# Designing a minibinder against MraZ

The target is the transcriptional regulator MraZ from Chloroflexota.

Target sequence: MFFGQYEHNIDAKGRLTIPVSFREQAPDGIYLTEGFDSNLIAYPKQHFEQIANNISELSITDPETRALRRLIFSNAAMLTYDTAGRILIPAFLRATGQINDTCMIIGVGDSFEIWSADLWSLEAKSHNDPQKNSNRWAAINISARGN

Starting minibinder: SFREAAEELVEELIRRAEDPSVPEEEKEKIRRVAEEAGEYFFPEEFRAAARRIERGESFSDDPEVELLRRLLEVLNQ

A model of the two together, with the target as the first chain:
Amino acid sequence: MFFGQYEHNIDAKGRLTIPVSFREQAPDGIYLTEGFDSNLIAYPKQHFEQIANNISELSITDPETRALRRLIFSNAAMLTYDTAGRILIPAFLRATGQINDTCMIIGVGDSFEIWSADLWSLEAKSHNDPQKNSNRWAAINISARGN
Amino acid sequence: SFREAAEELVEELIRRAEDPSVPEEEKEKIRRVAEEAGEYFFPEEFRAAARRIERGESFSDDPEVELLRRLLEVLNQ
Repeated sequence: MFFGQYEHNIDAKGRLTIPVSFREQAPDGIYLTEGFDSNLIAYPKQHFEQIANNISELSITDPETRALRRLIFSNAAMLTYDTAGRILIPAFLRATGQINDTCMIIGVGDSFEIWSADLWSLEAKSHNDPQKNSNRWAAINISARGN
Repeated sequence: SFREAAEELVEELIRRAEDPSVPEEEKEKIRRVAEEAGEYFFPEEFRAAARRIERGESFSDDPEVELLRRLLEVLNQ
């Protein structure tokens, strides 16, 4: 399980230190992909490869299978740690996540996220919005009436 | 956006699983794709919708939860 918030700077080459506790949870590396919030999501290598195996069992002649594969895999990169515990984030993912300086590394349970510090600051403000949170939490937990 | 693309894919998978012109064997494969997509893109929403069905509870107006309710209906018949 991935917990907590960590702040690290990405260097000029695109290298970002991953916290030791997170590297211990994903010792063989990660798959880094686009997230829903202009952020990046990192999955443990073994976790992502199980997902990929399940999808590989589907017929590639099916247009829906090809669409799913493109959506998941074309935006993903397999990354391993260097001797200093850093990953090299590819330029296309740095662009997607708007990563160019200070990053926040956020544990979210079975995975972790990488955010630009500026975008994380905006996300922290938005999670206090009662209207947005009320609708989303009602959908996840309990609703008085459904559709 | 990336979220909108994920939602559109799940919706299309549901429509295909409901299409009477699709053979049942192929619908079963489409349901497997749809389940994987729902778990990958919307894991918390998917689990929450499943728990609500188990409890017989009403669903929210939230379009994403309604999408996942439709997904669960397709998966369970």

All structures and binding outcomes here are computed, and none comes from an experiment.

## The hydrophobic patch around target Phe36 and Leu68

The first candidate, Arg3Phe/Phe41Tyr, is predicted to bind far worse than the starting design. Originally, Arg3 on binder helix 1 rests against target Phe36, near the like charge of target Arg136, while Phe41 on helix 2 contacts target Phe36, Leu68 and Leu71. The variant has no reliable pose, and either swap could be responsible.

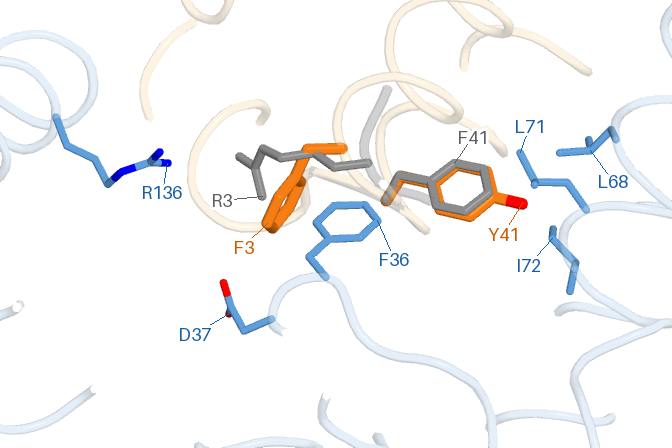
Arg3Phe/Phe41Tyr laid onto the earlier pose, with old side chains in gray, new ones in orange and target residues, including Phe36, Leu71 and Arg136, in blue. Dashes in these pictures mark polar contacts in a single prediction; only those that persist from model to model count as bonds in the text.

With Ala37Leu/Asp61Ile, predicted affinity decreases sharply. Binder Ala37, on helix 2, sits against target Leu68, whereas Asp61, in a binder loop, has no consistent contact. No dependable complex emerges. Leucine may be too big for alanine's space, though the loop swap could also matter.

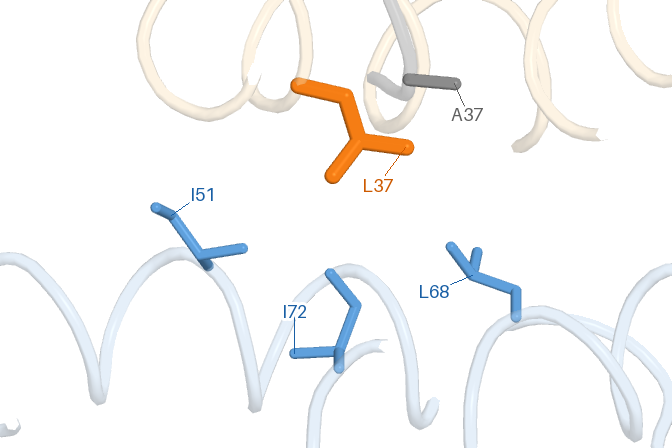
Ala37Leu beside target Ile51, Leu68 and Ile72.

Phe41Tyr alone is also predicted to bind much more weakly, again without a credible pose. This swap is therefore enough to explain the first candidate, leaving Arg3Phe unjudged. Tyrosine adds only a hydroxyl, but burying it among target Phe36, Leu68 and Leu71 probably costs it its water without supplying a hydrogen-bond partner.

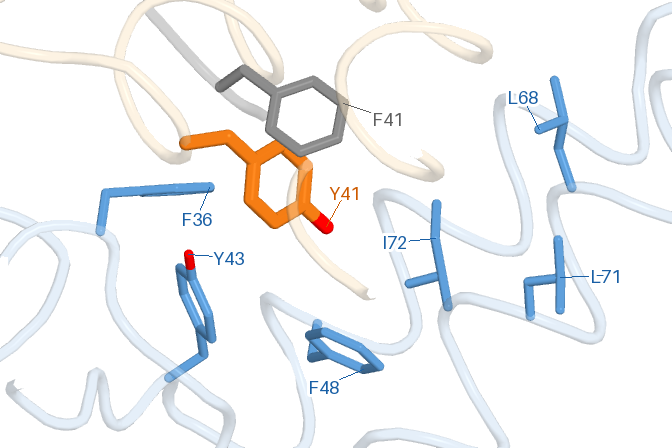
Phe41Tyr among target Phe36, Leu68, Leu71 and Ile72.

## The edges of the patch

Lys29Arg is predicted to bind better and becomes the current lead. The lysine, on binder helix 2, has no lasting contact, but arginine forms a salt bridge with Asp62 in a target loop. Both residues are positive, so the gain likely comes from arginine's reach and its flat guanidinium group, which pairs well with a carboxylate.

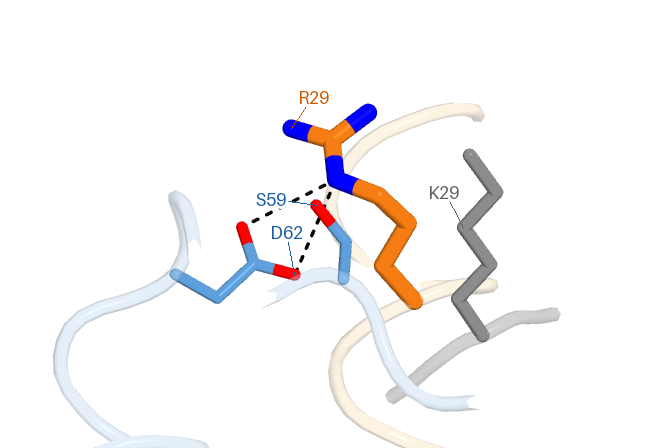
Lys29Arg near target Ser59 and Asp62.

Glu36Asp/Arg52Ala brings a large decrease in predicted affinity. Binder Glu36 leans on target Leu58, while the shorter aspartate only grazes Leu58 and Leu68. On helix 3, alanine loses Arg52's faint contact with target Ala139. The pose moves, bringing binder Val33 against target Leu68. Shortening position 36 may put charge too near the leucines, but neither swap is tested alone.

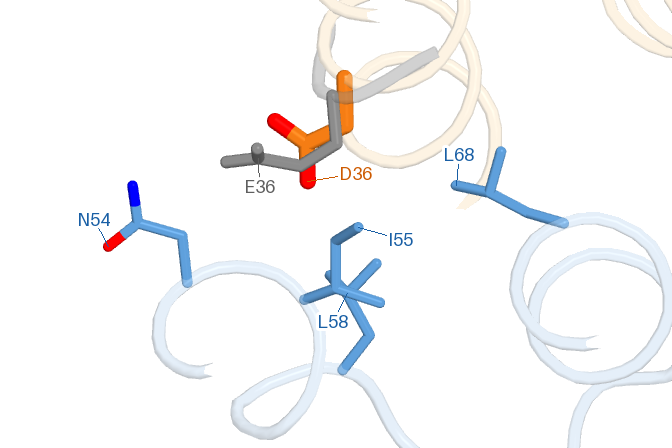
Glu36Asp with target Asn54, Ile55, Leu58 and Leu68.

The candidate Arg3Glu is predicted to bind far worse than the current lead. Arginine lies against target Phe36, and with glutamate the binder cannot be placed reliably. An aromatic ring accommodates arginine's long, positive side chain better than a carboxylate, and the adjacent target Asp37 may also repel the new charge.

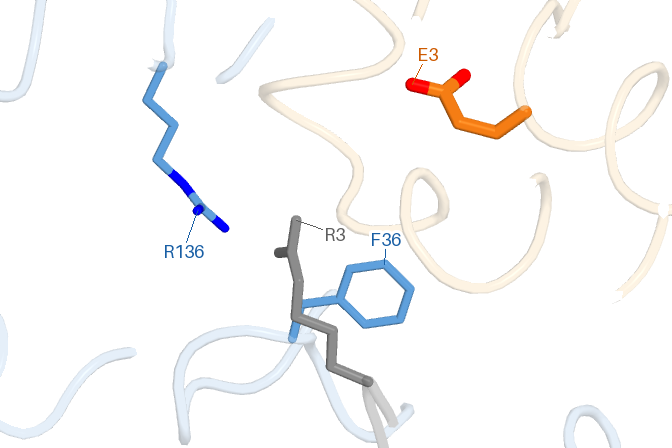
Arg3Glu laid onto the earlier pose, near target Phe36 and Arg136.

## Helix 2 against target Ile51, Leu58 and Leu68

Predicted affinity also decreases steeply with Tyr40Ser. Binder Tyr40 nestles among target Tyr43, Phe48, Ile51 and Ile72, and the serine variant finds no settled pose. Serine keeps a hydroxyl but discards the ring, presumably leaving this hydrophobic pocket unfilled.

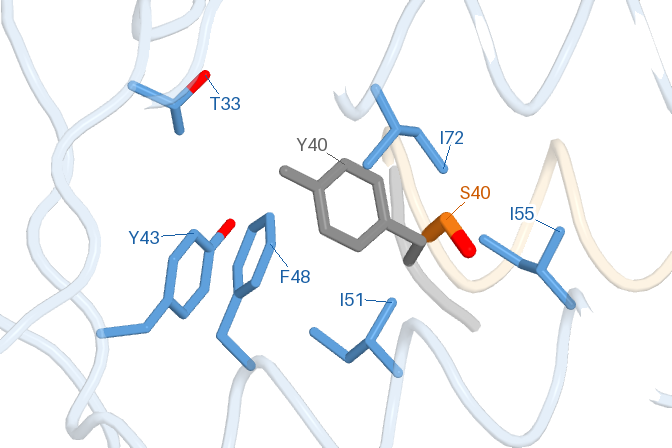
Tyr40Ser among target Tyr43, Phe48, Ile51 and Ile72.

Glu36Ile/Arg51His is predicted to bind about as well as the current lead and is not kept. Where glutamate touches target Leu58, isoleucine also reaches Asn54, Ile55 and Leu68, but binder Ala37 loses its contact with Leu68. Binder position 51, on helix 3, has no steady contact either way. The gain and loss in packing may simply cancel.

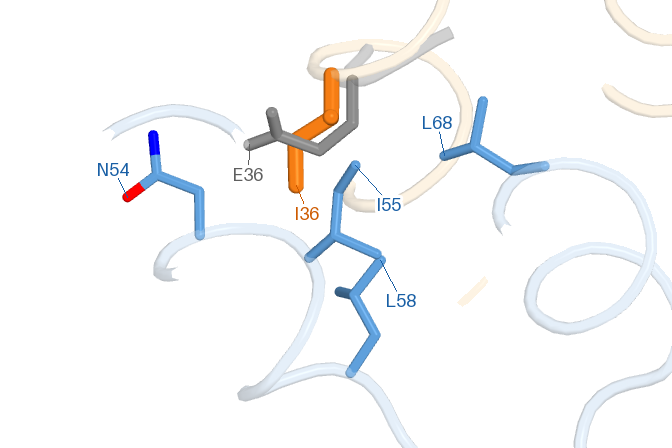
Glu36Ile beside target Asn54, Ile55, Leu58 and Leu68.

Next, Glu36Phe/Ala37Val is predicted to bind far more weakly. These neighboring binder positions normally meet target Leu58 and Leu68, respectively, and enlarging both leaves no trustworthy pose. Crowding is a plausible cause, since hydrophobic side chains help only where they fit.

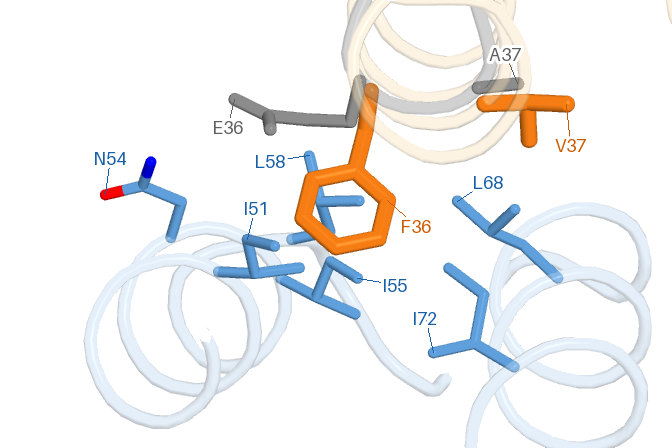
Glu36Phe/Ala37Val laid onto the earlier pose, with target Ile55, Leu58 and Leu68.

Ala37Val by itself decreases predicted affinity greatly, so the preceding result need not reflect on Phe36 in the binder. The binder adopts a different pose, with valine against target Ile55 instead of Leu68. Together with the leucine candidate, this suggests that helix 2 approaches the target too closely here to admit a larger side chain.

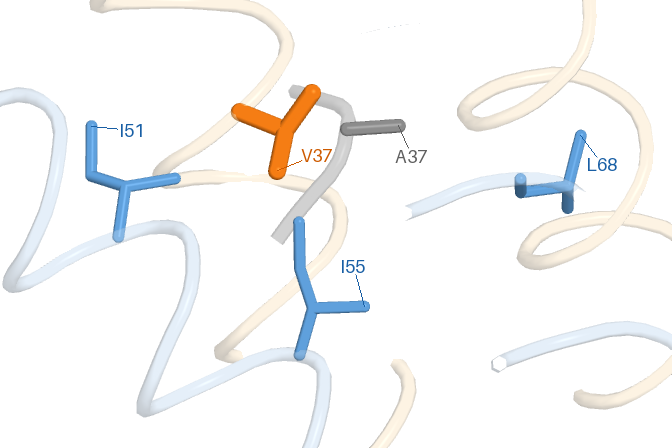
Ala37Val near target Ile51, Ile55 and Leu68.

## Target Asp62 and Glu64, and the adjoining surface

Glu26Arg/Ile30Leu is predicted to bind more tightly and takes over as the current lead, retaining Arg29. Neither old helix 2 residue has a steady contact. Now Arg26 forms salt bridges with target Asp62 and Glu64, and Leu30 lies against that same glutamate. The pose shifts, and binder Arg16 gives up its packing and salt bridge with target Glu64. Turning a negative charge positive suits this acidic site, though the credit cannot be divided between the swaps.

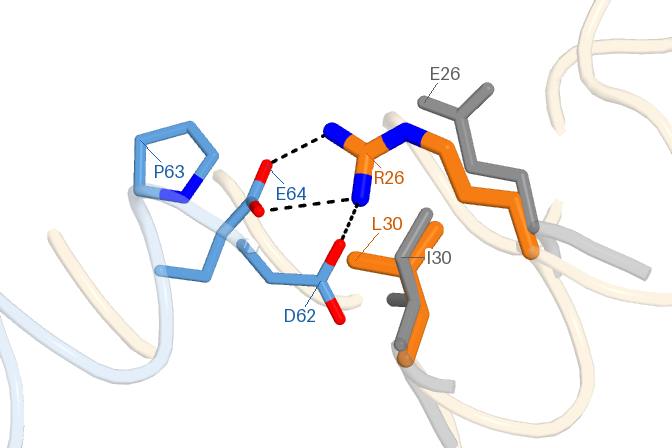
Glu26Arg/Ile30Leu beside target Asp62, Pro63 and Glu64.

With Phe41Asp, the binder is predicted to bind much worse, and no convincing pose remains. Aspartate removes the ring that contacts target Phe36, Leu68 and Leu71 and offers a charge in its place. As with tyrosine, the likely problem is a polar group in hydrophobic surroundings.

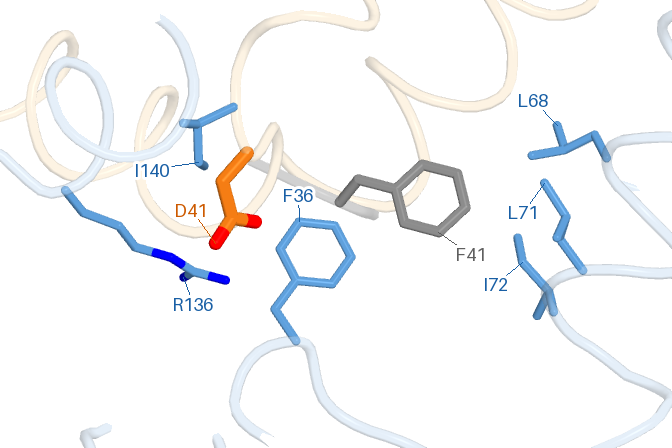
Phe41Asp laid onto the earlier pose, among target Phe36, Leu68 and Leu71.

Arg26Ser/Tyr40Ile causes a large decrease in predicted affinity and yields no reliable complex. Serine cannot reproduce Arg26's salt bridges to target Asp62 and Glu64. Isoleucine is hydrophobic, but probably a poor match for the flat ring that meets target Tyr43, Ile51 and Ile72. Either loss could account for the result.

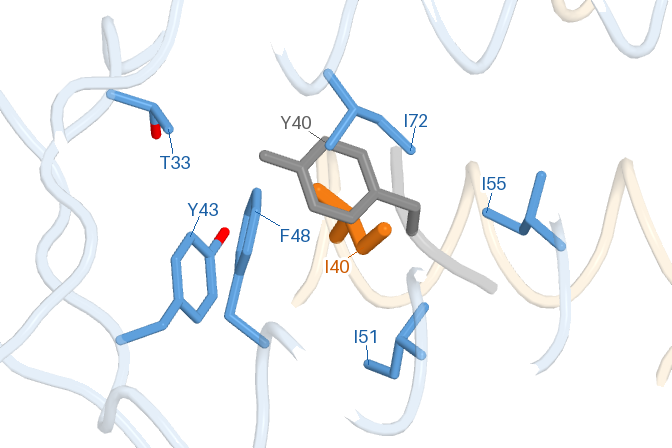
Tyr40Ile with target Tyr43, Phe48, Ile51 and Ile72.

The candidate Glu7Gln/Leu30Met is likewise predicted to bind far more weakly, with its placement uncertain. Binder Glu7, on helix 1, has no regular target contact, and Leu30 rests on target Glu64. Flexible methionine might fit less well than leucine, but the contacts do not explain so large an effect from such mild swaps.

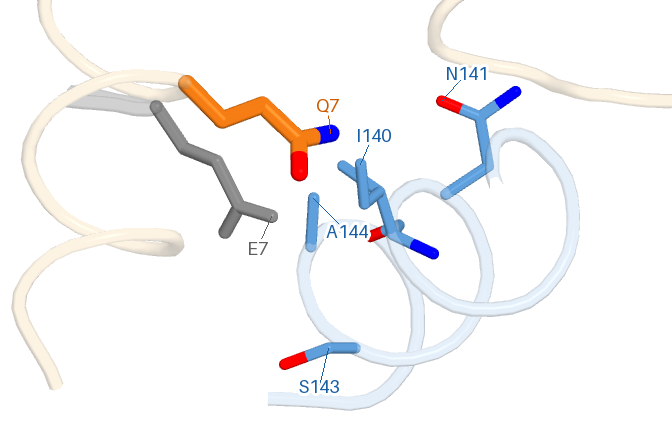
Glu7Gln laid onto the earlier pose, with target Ile140, Asn141, Ser143 and Ala144.

## Helix 3 and the contact face of helix 2

Glu45Gln leaves predicted affinity essentially unchanged and is not carried forward. At this position on binder helix 3, glutamate and glutamine both lie against target Trp137. They have nearly the same shape, which suggests that the charge matters little here.

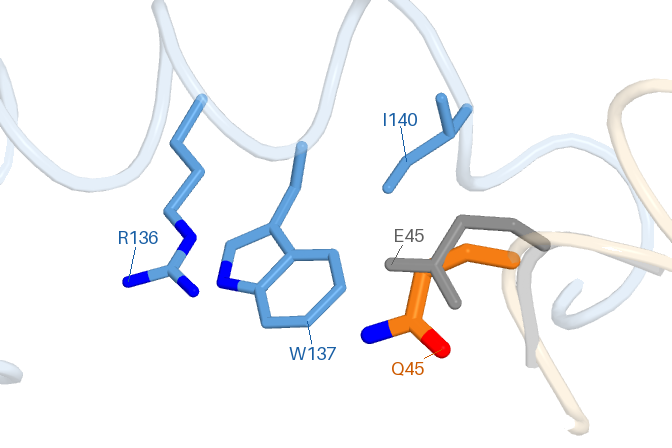
Glu45Gln near target Arg136, Trp137 and Ile140.

Predicted affinity increases with Glu36Ile/Arg47Trp, which becomes the current lead. Isoleucine keeps the contact with target Leu58 and adds Asn54, while binder position 47, on helix 3, has no persistent contact before or after. The pose shifts, and binder Phe42 leaves target Phe36. A nonpolar side chain beside Leu58 is chemically sensible. However, Glu36Ile earlier gave no predicted gain with a different partner swap and lead, so it cannot take sole credit.

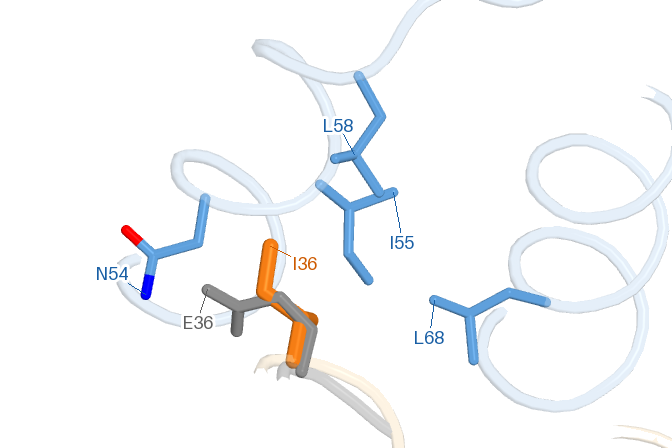
Glu36Ile with target Asn54, Ile55, Leu58 and Leu68.

Val33Ala is predicted to bind worse. Valine, on binder helix 2, presses against target Leu58 and Glu64, whereas alanine only brushes Leu58 and Leu68. As the pose adjusts, binder Phe42 regains target Phe36, but Arg3 loses a salt bridge to target Asp37 and Leu9 loses contact with target Glu64. Valine's bulk seems to help seat the binder, with effects reaching helix 1.

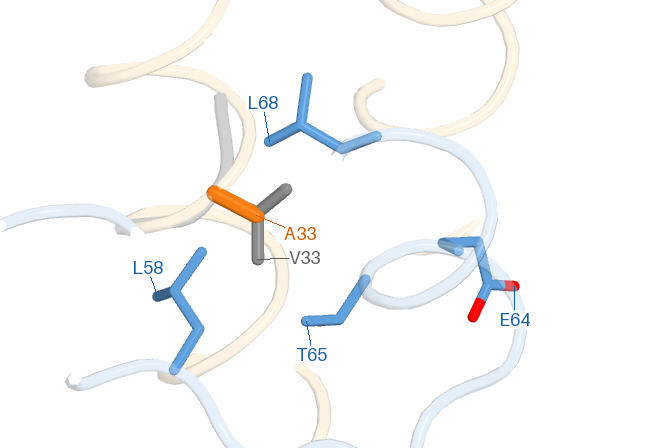
Val33Ala among target Leu58, Glu64, Thr65 and Leu68.

Tyr40Phe is predicted to bind about equally well, so the current lead keeps its tyrosine. Phenylalanine preserves the contacts with target Tyr43, Phe48, Ile51 and Ile72, and binder Val33 picks up target Leu68. Set beside the serine and isoleucine candidates, this points to the ring as the important feature and the hydroxyl as dispensable.

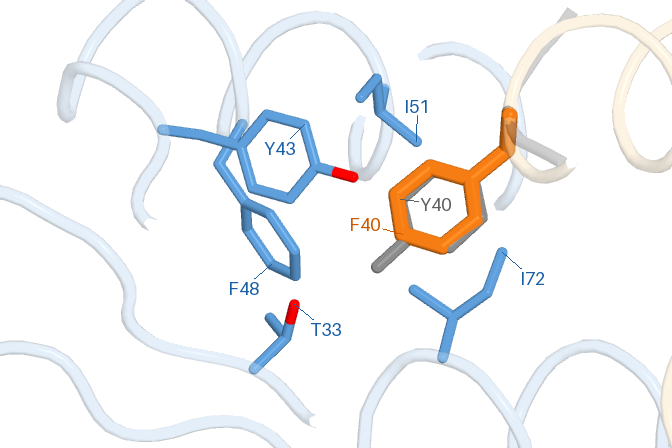
Tyr40Phe among target Tyr43, Phe48, Ile51 and Ile72.

## What MraZ asks of a binder

The best design carries Glu26Arg/Lys29Arg/Ile30Leu/Glu36Ile/Arg47Trp. It has a confidently modelled interface and is predicted to bind far better than the starting design.

Final sequence: SFREAAEELVEELIRRAEDPSVPEERKERLRRVAEIAGEYFFPEEFWAAARRIERGESFSDDPEVELLRRLLEVLNQ

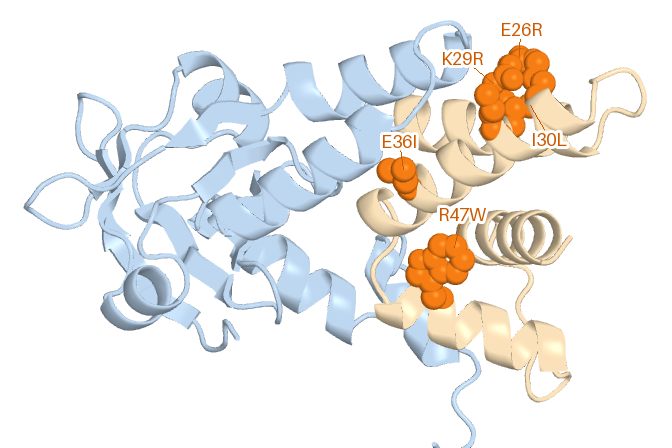
The whole final complex, with the target in pale blue, the binder in pale orange and side chains that differ from the start as orange spheres.

The predictions favor a closely fitted hydrophobic center on binder helix 2. Position 41 suits phenylalanine against target Phe36, Leu68 and Leu71. Position 40 suits an aromatic ring, either tyrosine or phenylalanine, in the pocket of target Tyr43, Phe48, Ile51 and Ile72. Position 37 does best as alanine, while position 33 benefits from valine's extra bulk. Isoleucine at 36 fits beside target Leu58, although its individual contribution is uncertain. Binder Phe2, Ala6 and Leu9 extend this packing from helix 1 but remain untested.

Around that center, the predictions favor arginine facing the target's acidic residues. Binder Arg29 pairs with Asp62, the clearest gain from a single swap. Arg26 pairs with Asp62 and Glu64, supported by Leu30's packing, and Arg3 lies on target Phe36 while pairing with Asp37.

The changes to avoid, judging by predicted affinity, are polar groups at binder position 41, loss of the ring at 40, added bulk at 37, reduced bulk at 33 and a negative charge at 3.